# Fitting a minibinder to a Vibrio transcriptional regulator

How does a binder cover exposed hydrophobic side chains when charged groups crowd around them? This site on a transcriptional regulator from Vibrio presents a phenylalanine on an acid-rich helix, with a leucine and an aspartate on a nearby loop. Burying nonpolar surface generally helps association, but taking water away from a charge is costly unless a partner replaces it.

Target sequence: MNQSILFSDQVTWDDTTEMVEFHAHQSGMLIVCLVSLEKLAQLAYQKEVAKHEAVAIFDSVRFDIEEIAEALIEDESFDEQGKIIIR

Starting minibinder, 91 residues: QEEEEEFADADDRAAFRAFYQAFRRYARALLSNPDLSSEEIKRYIYEMKKLLEEFERRFGSFKSPRVKRFKRRLEKLLQFLEQLLQAKRQQ

The predicted pose of the binder on its target:
Amino acid sequence: MNQSILFSDQVTWDDTTEMVEFHAHQSGMLIVCLVSLEKLAQLAYQKEVAKHEAVAIFDSVRFDIEEIAEALIEDESFDEQGKIIIR
Amino acid sequence: QEEEEEFADADDRAAFRAFYQAFRRYARALLSNPDLSSEEIKRYIYEMKKLLEEFERRFGSFKSPRVKRFKRRLEKLLQFLEQLLQAKRQQ
Repeated sequence: MNQSILFSDQVTWDDTTEMVEFHAHQSGMLIVCLVSLEKLAQLAYQKEVAKHEAVAIFDSVRFDIEEIAEALIEDESFDEQGKIIIR
Repeated sequence: QEEEEEFADADDRAAFRAFYQAFRRYARALLSNPDLSSEEIKRYIYEMKKLLEEFERRFGSFKSPRVKRFKRRLEKLLQFLEQLLQAKRQQ
């Protein structure tokens, strides 16, 4: 079974969780990933990130976020719904 | 915790960004075409090896953690393609 994790380009704001949603694919399976505003602020070296900035900031630190998500997927650190949560 | 900074040289920033965009195009193509033939997989392997060689030539002397992490991602994609080819040959 292949172990490579590939990320799609789509990034959206999820009002329900107040996080940025992005998607990984492994072995044909879709994995929903979410990253908090606090983590985005940390990665971007900012005090805070507003909702309207979230997708742009995500794109600026996408490389780093994808590495974090990949490590969590490899560790099988899925939540109860099978998602990867980065806080 | 080490700060992540972009390269100071504008040519280095542009070159790194171009390699990252090439990697994303390959990831996108693979996600959109899950039923590649063995010949298509061999072509992607050839192209990824060339990309990795070019990246190493351009950035191989850099000690930046960002360079090291991206090289690892390129290597993982190449490994994925090689495993995919091997799986095709076992069916």

Every structure and outcome here comes from computational prediction, with nothing measured in a lab. The binder meets the target through its helices 2 and 4. Each step makes one or more swaps in the parent, meaning the best design so far, and swap positions always refer to the binder.

## Helix 4 and the target's glutamates

Step 1. What happens with K to N at position 76, on helix 4?

Prediction: The swap is computed to be neutral. Binder K76 forms salt bridges with target E70 and E74, whereas asparagine makes a backbone hydrogen bond with target N2. The new bond may offset the lost pairs, or those pairs may contribute little. The parent keeps K76.

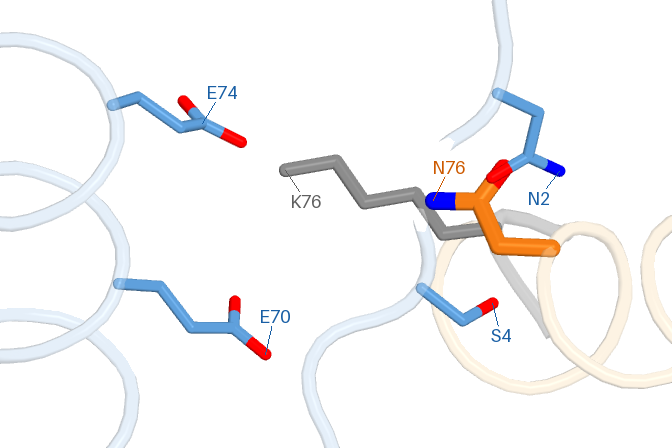
K to N at position 76, with the old side chain in gray, the new one in orange, and target N2, S4, E70 and E74 in blue. The close-ups each come from a single predicted structure, whose polar contacts are dashed; only those that persist from model to model count as bonds in the text.

Step 2. What about a nonpolar residue there, K to L at position 76?

Prediction: This too is computed to be neutral. Leucine gives up the same salt bridges and rests against target Q3 and S4, while binder R66 gains a salt bridge to target E67. A positive charge at position 76 appears dispensable, though the parent stays as it is.

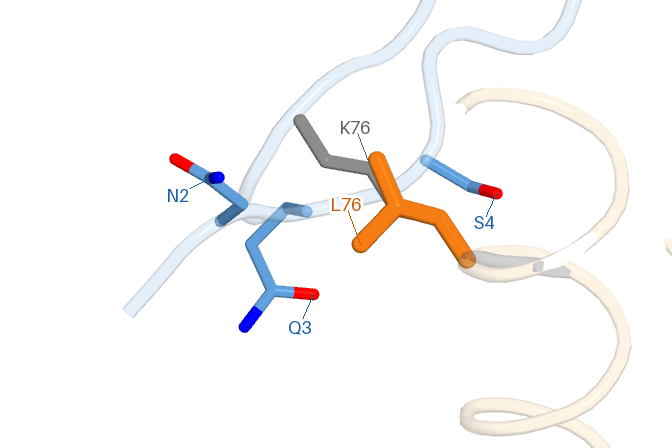
K to L at position 76 near target N2, Q3 and S4, with the old binder laid onto the new pose.

## Around target R62 and F63

Step 3. How does the design respond to F to L at position 70, on helix 4?

Prediction: The change is computed to be favorable, and L70 enters the parent. Both side chains lie against target F63, and binder R72 gains a salt bridge to target E74. The smaller, more flexible leucine may fit the target's ring more comfortably and let the helix settle.

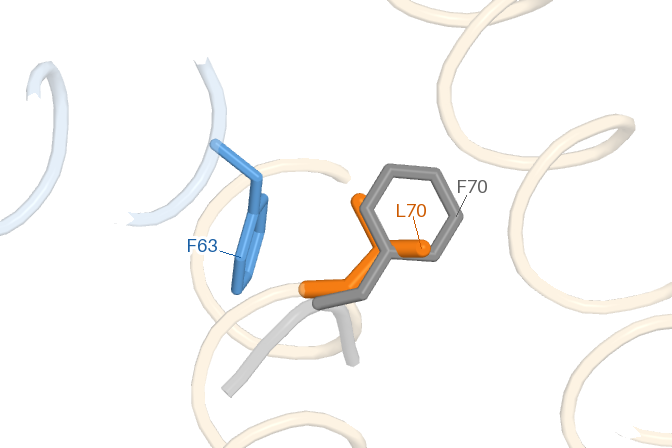
F to L at position 70, beside target F63.

Step 4. What follows from Y to F at position 20, on helix 2?

Prediction: Removing the hydroxyl is computed to be favorable, so F20 is carried forward. The ring still contacts target R62 and F63, but tyrosine's hydrogen bond to target E66 disappears, as does the bridge from binder R72 to target E74. Perhaps that hydrogen bond does not repay the cost of stripping water from its partners.

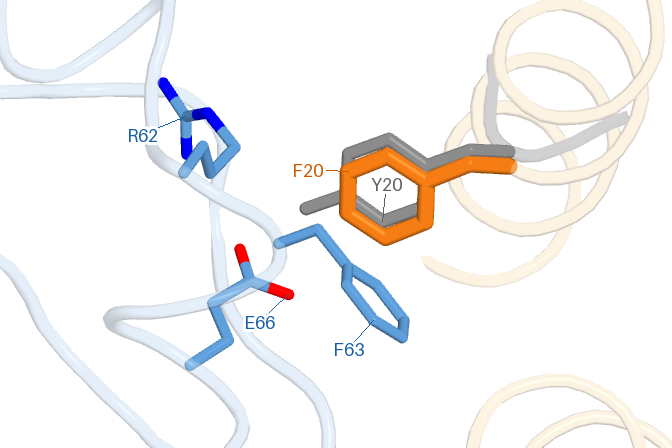
Y to F at position 20, with target R62, F63 and E66.

Step 5. One turn along helix 2, what does R to W at position 24 do?

Prediction: It is computed to be strongly unfavorable, and the parent retains R24. Arginine pairs with target D9 and lies against target R62 despite their like charges. The tryptophan variant cannot be placed reliably on the target, so its contacts are unknown. The lost charge and the added bulk are both plausible causes.

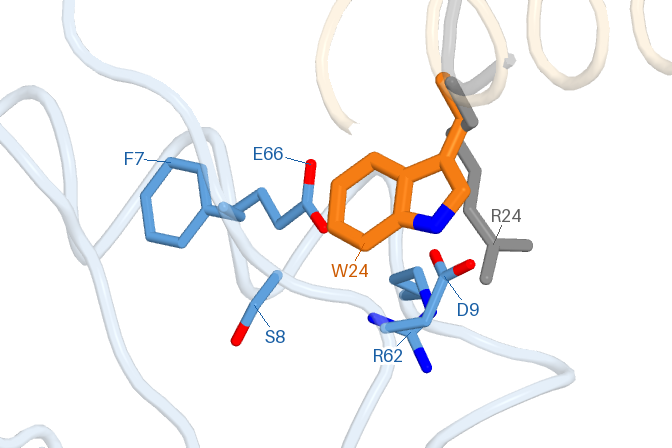
R to W at position 24, with the variant laid onto the earlier design's pose near target F7, S8, D9, R62 and E66.

## Opposite target D64

Step 6. Does R to K at position 66, on helix 4, make a difference?

Prediction: The effect is computed to be neutral, leaving R66 in place. Lysine reproduces arginine's contact with target F63 and its salt bridge to target D64, which probably explains the tolerance. Elsewhere, binder R73 picks up contact with target E67, and binder F80 loses touch with target N2.

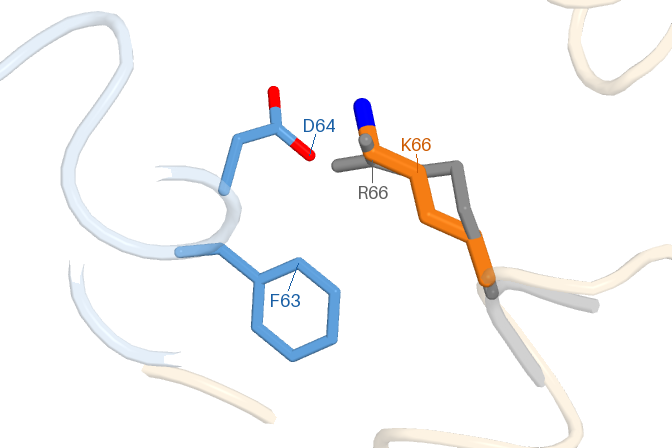
R to K at position 66, with target F63 and D64.

Step 7. And R to N at position 66, which removes the charge?

Prediction: Asparagine is also computed to be neutral and is not adopted. It still touches target F63, and a hydrogen bond replaces the salt bridge to target D64. Binder R69 trades its bridge to target E67 for contact with target F63, while binder R72 gains bridges to target E70 and E74. These adjustments may compensate for the missing charge.

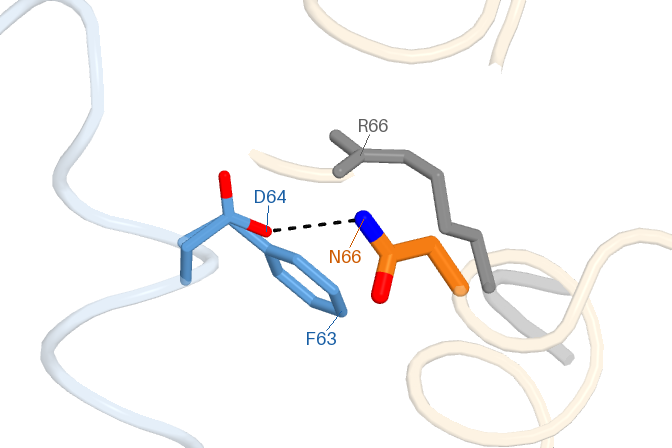
R to N at position 66, with target F63 and D64.

Step 8. How does R to H at position 66 compare?

Prediction: Histidine is computed to be unfavorable, so R66 stays. Like asparagine, it touches target F63 and exchanges the salt bridge to target D64 for a hydrogen bond, and binder R69 again reaches target F63. These contacts do not explain the difference, although the rigid ring may be harder to accommodate.

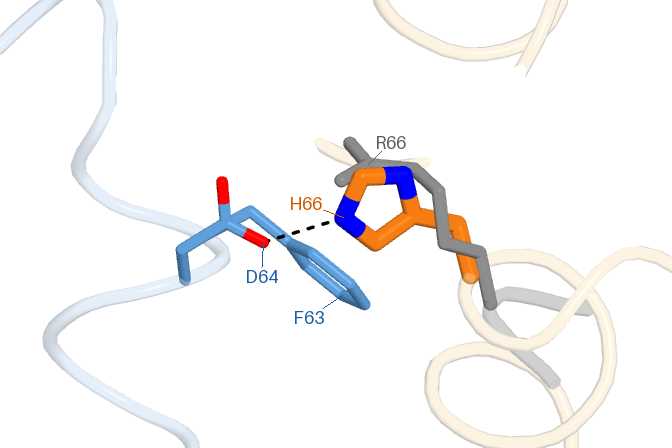
R to H at position 66, with target F63 and D64.

## Across the target's helix and loop

Step 9. What comes of combining R to M at position 69 with L to A at position 70?

Prediction: Together they are computed to be strongly unfavorable, and neither is kept. In the parent's helix 4, R69 touches and forms a salt bridge with target E67, while L70 meets target F63. The variant has no dependable placement. Alanine may leave the target's ring poorly covered, but the two swaps cannot be judged separately.

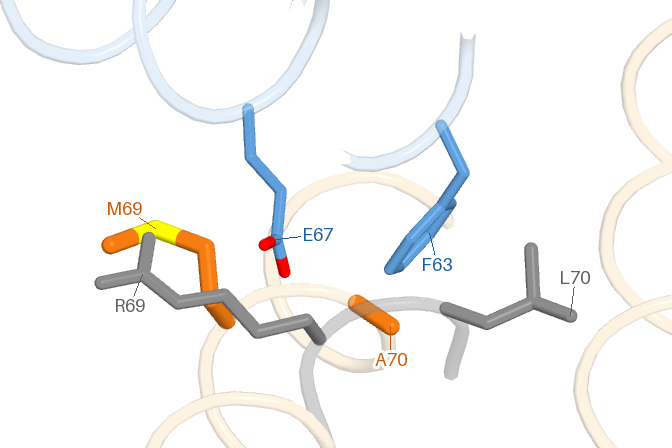
R to M at position 69 and L to A at position 70, with target F63 and E67.

Step 10. What is the effect of F to A at position 16, on helix 2?

Prediction: This swap is computed to be strongly unfavorable, and F16 remains. The phenylalanine sits against target F63, whereas alanine makes no lasting contact with the target. Binder R73 also loses a salt bridge to target E67. The large ring seems to be an important part of the nonpolar surroundings of target F63.

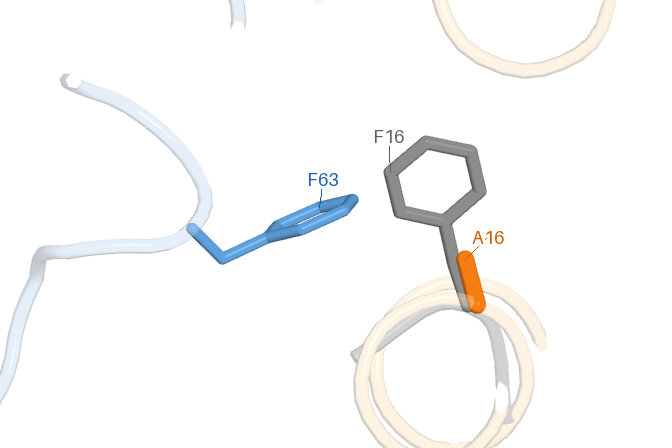
F to A at position 16 near target F63, with the old binder laid onto the new pose.

Step 11. How do E to L at position 3 and L to I at position 30 fare together?

Prediction: The pair is computed to be strongly unfavorable and is dropped. Position 3, on helix 1, has no stable target contact in either form. On helix 2, L30 touches target L6, but isoleucine loses that hold.

The binder shifts, and its L31 leaves target L6, S8 and H25 for S4. Binder R24 gains a bridge to target E66, and binder R69 meets target F63. Disrupted packing along the loop points toward position 30, though neither swap is tested alone.

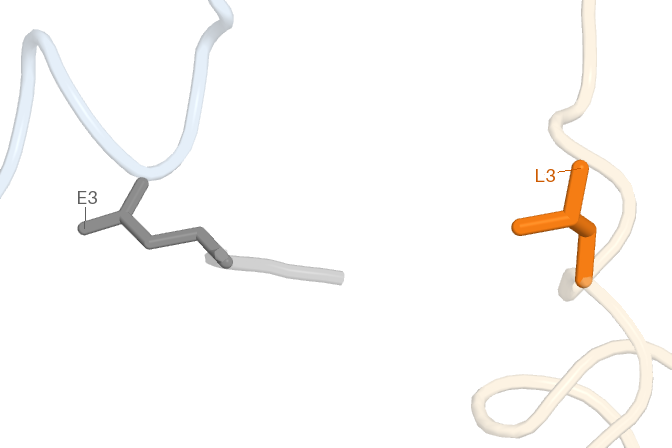
E to L at position 3, with the old binder laid onto the new pose and no target residue near enough to draw.

Step 12. What about R to K at position 28 together with L to I at position 70?

Prediction: The combination is computed to be strongly unfavorable, so the parent keeps R28 and L70. Lysine on helix 2 preserves the salt bridge to target D9, and isoleucine still meets target F63. Binder E4 gains contact with target Y45, while binder F80 loses target N2. The contacts leave so large an effect unexplained, and either swap could be responsible.

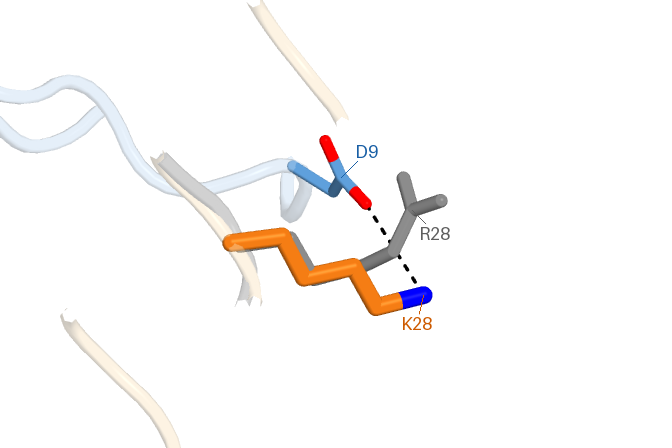
R to K at position 28, with target D9.

Step 13. What does R to Q at position 69 do on its own?

Prediction: Glutamine is computed to be favorable, and Q69 joins the parent. It gives up arginine's salt bridge to target E67 but still lies against that residue, and now touches target F63 too. A shorter, neutral side chain may fit this spot well enough to outweigh the lost charge pair.

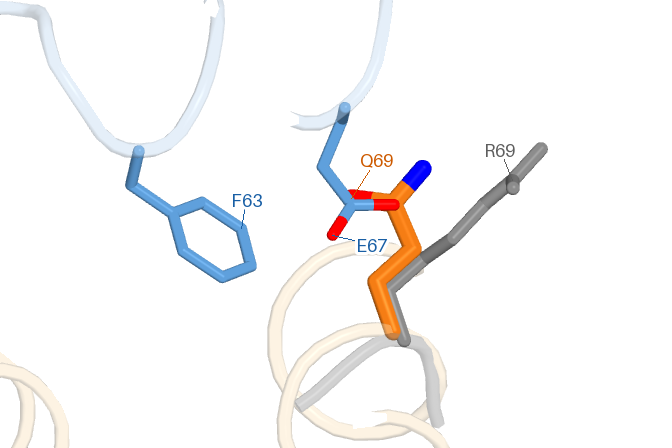
R to Q at position 69, with target F63 and E67.

## The binder's periphery

Step 14. Near the end of helix 4, what follows from Q to A at position 90?

Prediction: The swap is computed to be neutral, and Q90 stays. Neither residue makes a persistent contact with the target, which is consistent with the lack of effect.

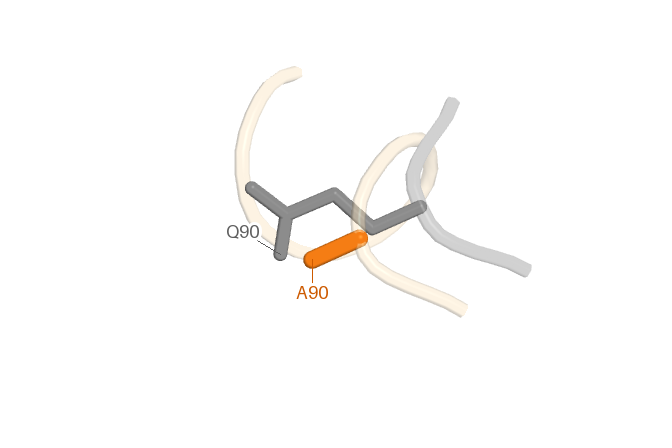
Q to A at position 90, with no target residue near enough to draw.

Step 15. What happens with F to L at position 23 plus Q to E at position 83?

Prediction: The two are computed to be favorable together, and both pass into the parent. Position 23, on helix 2, has no regular target contact before or after. On helix 4, Q83 only grazes target N2, and glutamate holds no contact. Direct interactions do not account for the gain. An effect on the binder's own fold is possible, but neither swap can claim the credit.

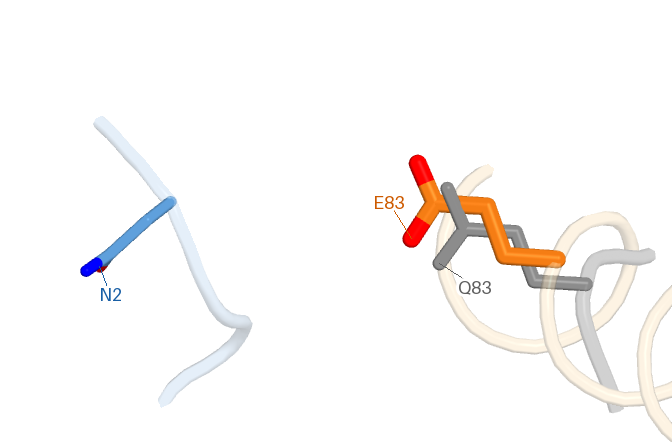
Q to E at position 83, with target N2.

## Target F63 and the early turns of helix 2

Step 16. What does adding a hydroxyl do, with F to Y at position 16?

Prediction: Tyrosine is computed to be strongly unfavorable, so F16 is retained. Where phenylalanine rests against target F63, tyrosine only brushes it. Binder R73 loses its packing against target E67, and binder F80 gains contact with target N2. Together with the alanine result, this suggests that the position needs a sizable side chain without a polar tip.

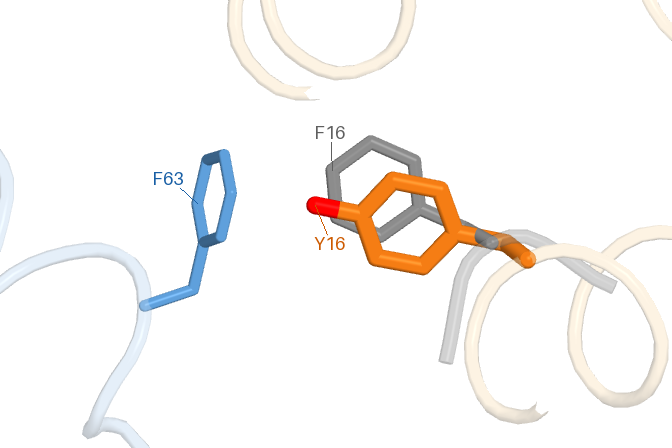
F to Y at position 16, beside target F63.

Step 17. With L23, Q69 and E83 now in the parent, how does R to K at position 66 fare?

Prediction: Once more it is computed to be neutral, and R66 stays. Lysine preserves the contact with target F63 and the bridge to target D64, while binder F80 picks up target N2. The two basic residues appear interchangeable here in both backgrounds.

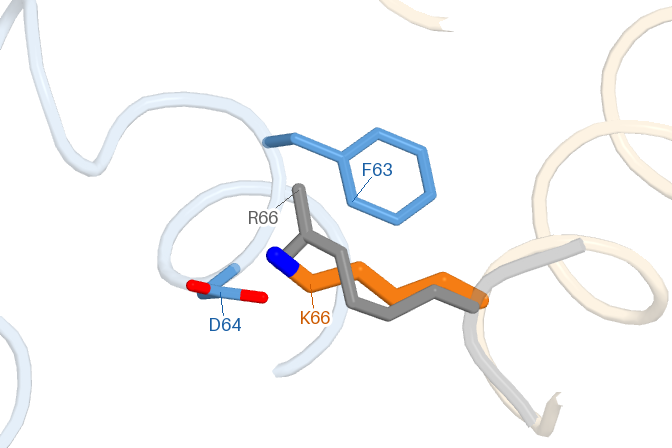
R to K at position 66, with target F63 and D64.

Step 18. What is the effect of D to A at position 11, early in helix 2?

Prediction: The change is computed to be neutral, and D11 is kept. Neither side chain engages the target consistently, so this negative charge is probably too far from the acidic site to matter.

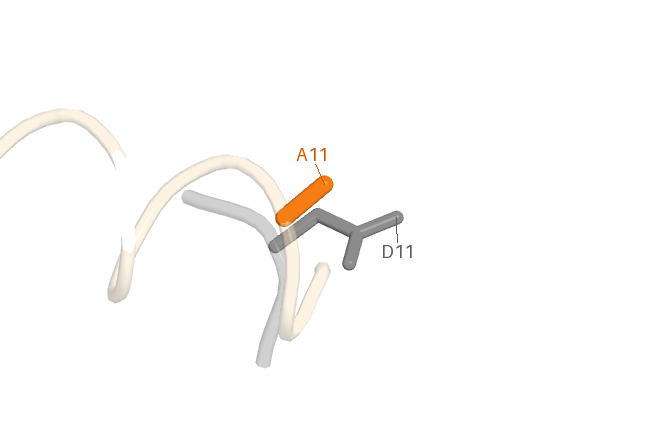
D to A at position 11, with no target residue near enough to draw.

## The whole interface

The best design carries F to L at position 70, Y to F at position 20, R to Q at position 69, F to L at position 23 and Q to E at position 83. It is computed to be far more favorable than the start, and its interface is predicted with confidence.

Final sequence: QEEEEEFADADDRAAFRAFFQALRRYARALLSNPDLSSEEIKRYIYEMKKLLEEFERRFGSFKSPRVKQLKRRLEKLLQFLEELLQAKRQQ

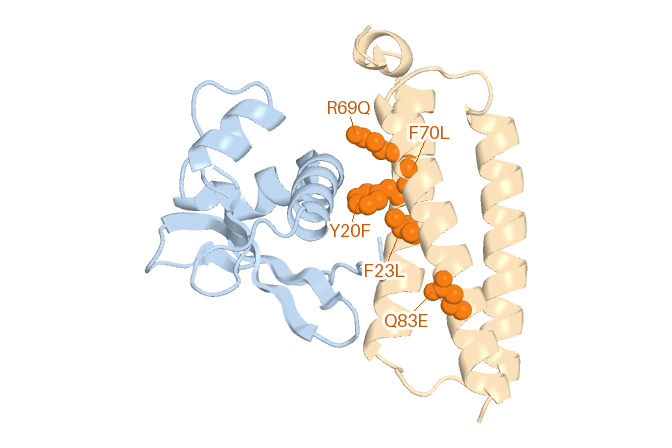
The final complex, with the target in pale blue, the binder in pale orange and the side chains that differ from the start as orange spheres.

What does this target want from a binder? The predictions favor a closely fitted, mostly nonpolar setting for target F63: phenylalanine at binder positions 16 and 20, leucine at 70, and neutral glutamine alongside at 69. A second nonpolar patch, binder A27, L30 and L31, covers target L6, with binder F80 resting against target S4.

Around these patches, the favored design meets acids with basic side chains. Binder R24 and R28 pair with target D9, and binder R72 and R73 with the glutamates of the target's helix, although those last two positions are never swapped. Other charges look negotiable, since position 66 accepts lysine or asparagine and position 76 accepts asparagine or leucine.

The predictions argue against alanine or tyrosine at 16, tryptophan at 24 and histidine at 66. They also suggest caution with isoleucine at 30, alanine or isoleucine at 70, methionine at 69 and lysine at 28, each seen only in a paired swap. Overall, they favor preserving the fit around target F63 and L6 over keeping every hydrogen bond and salt bridge.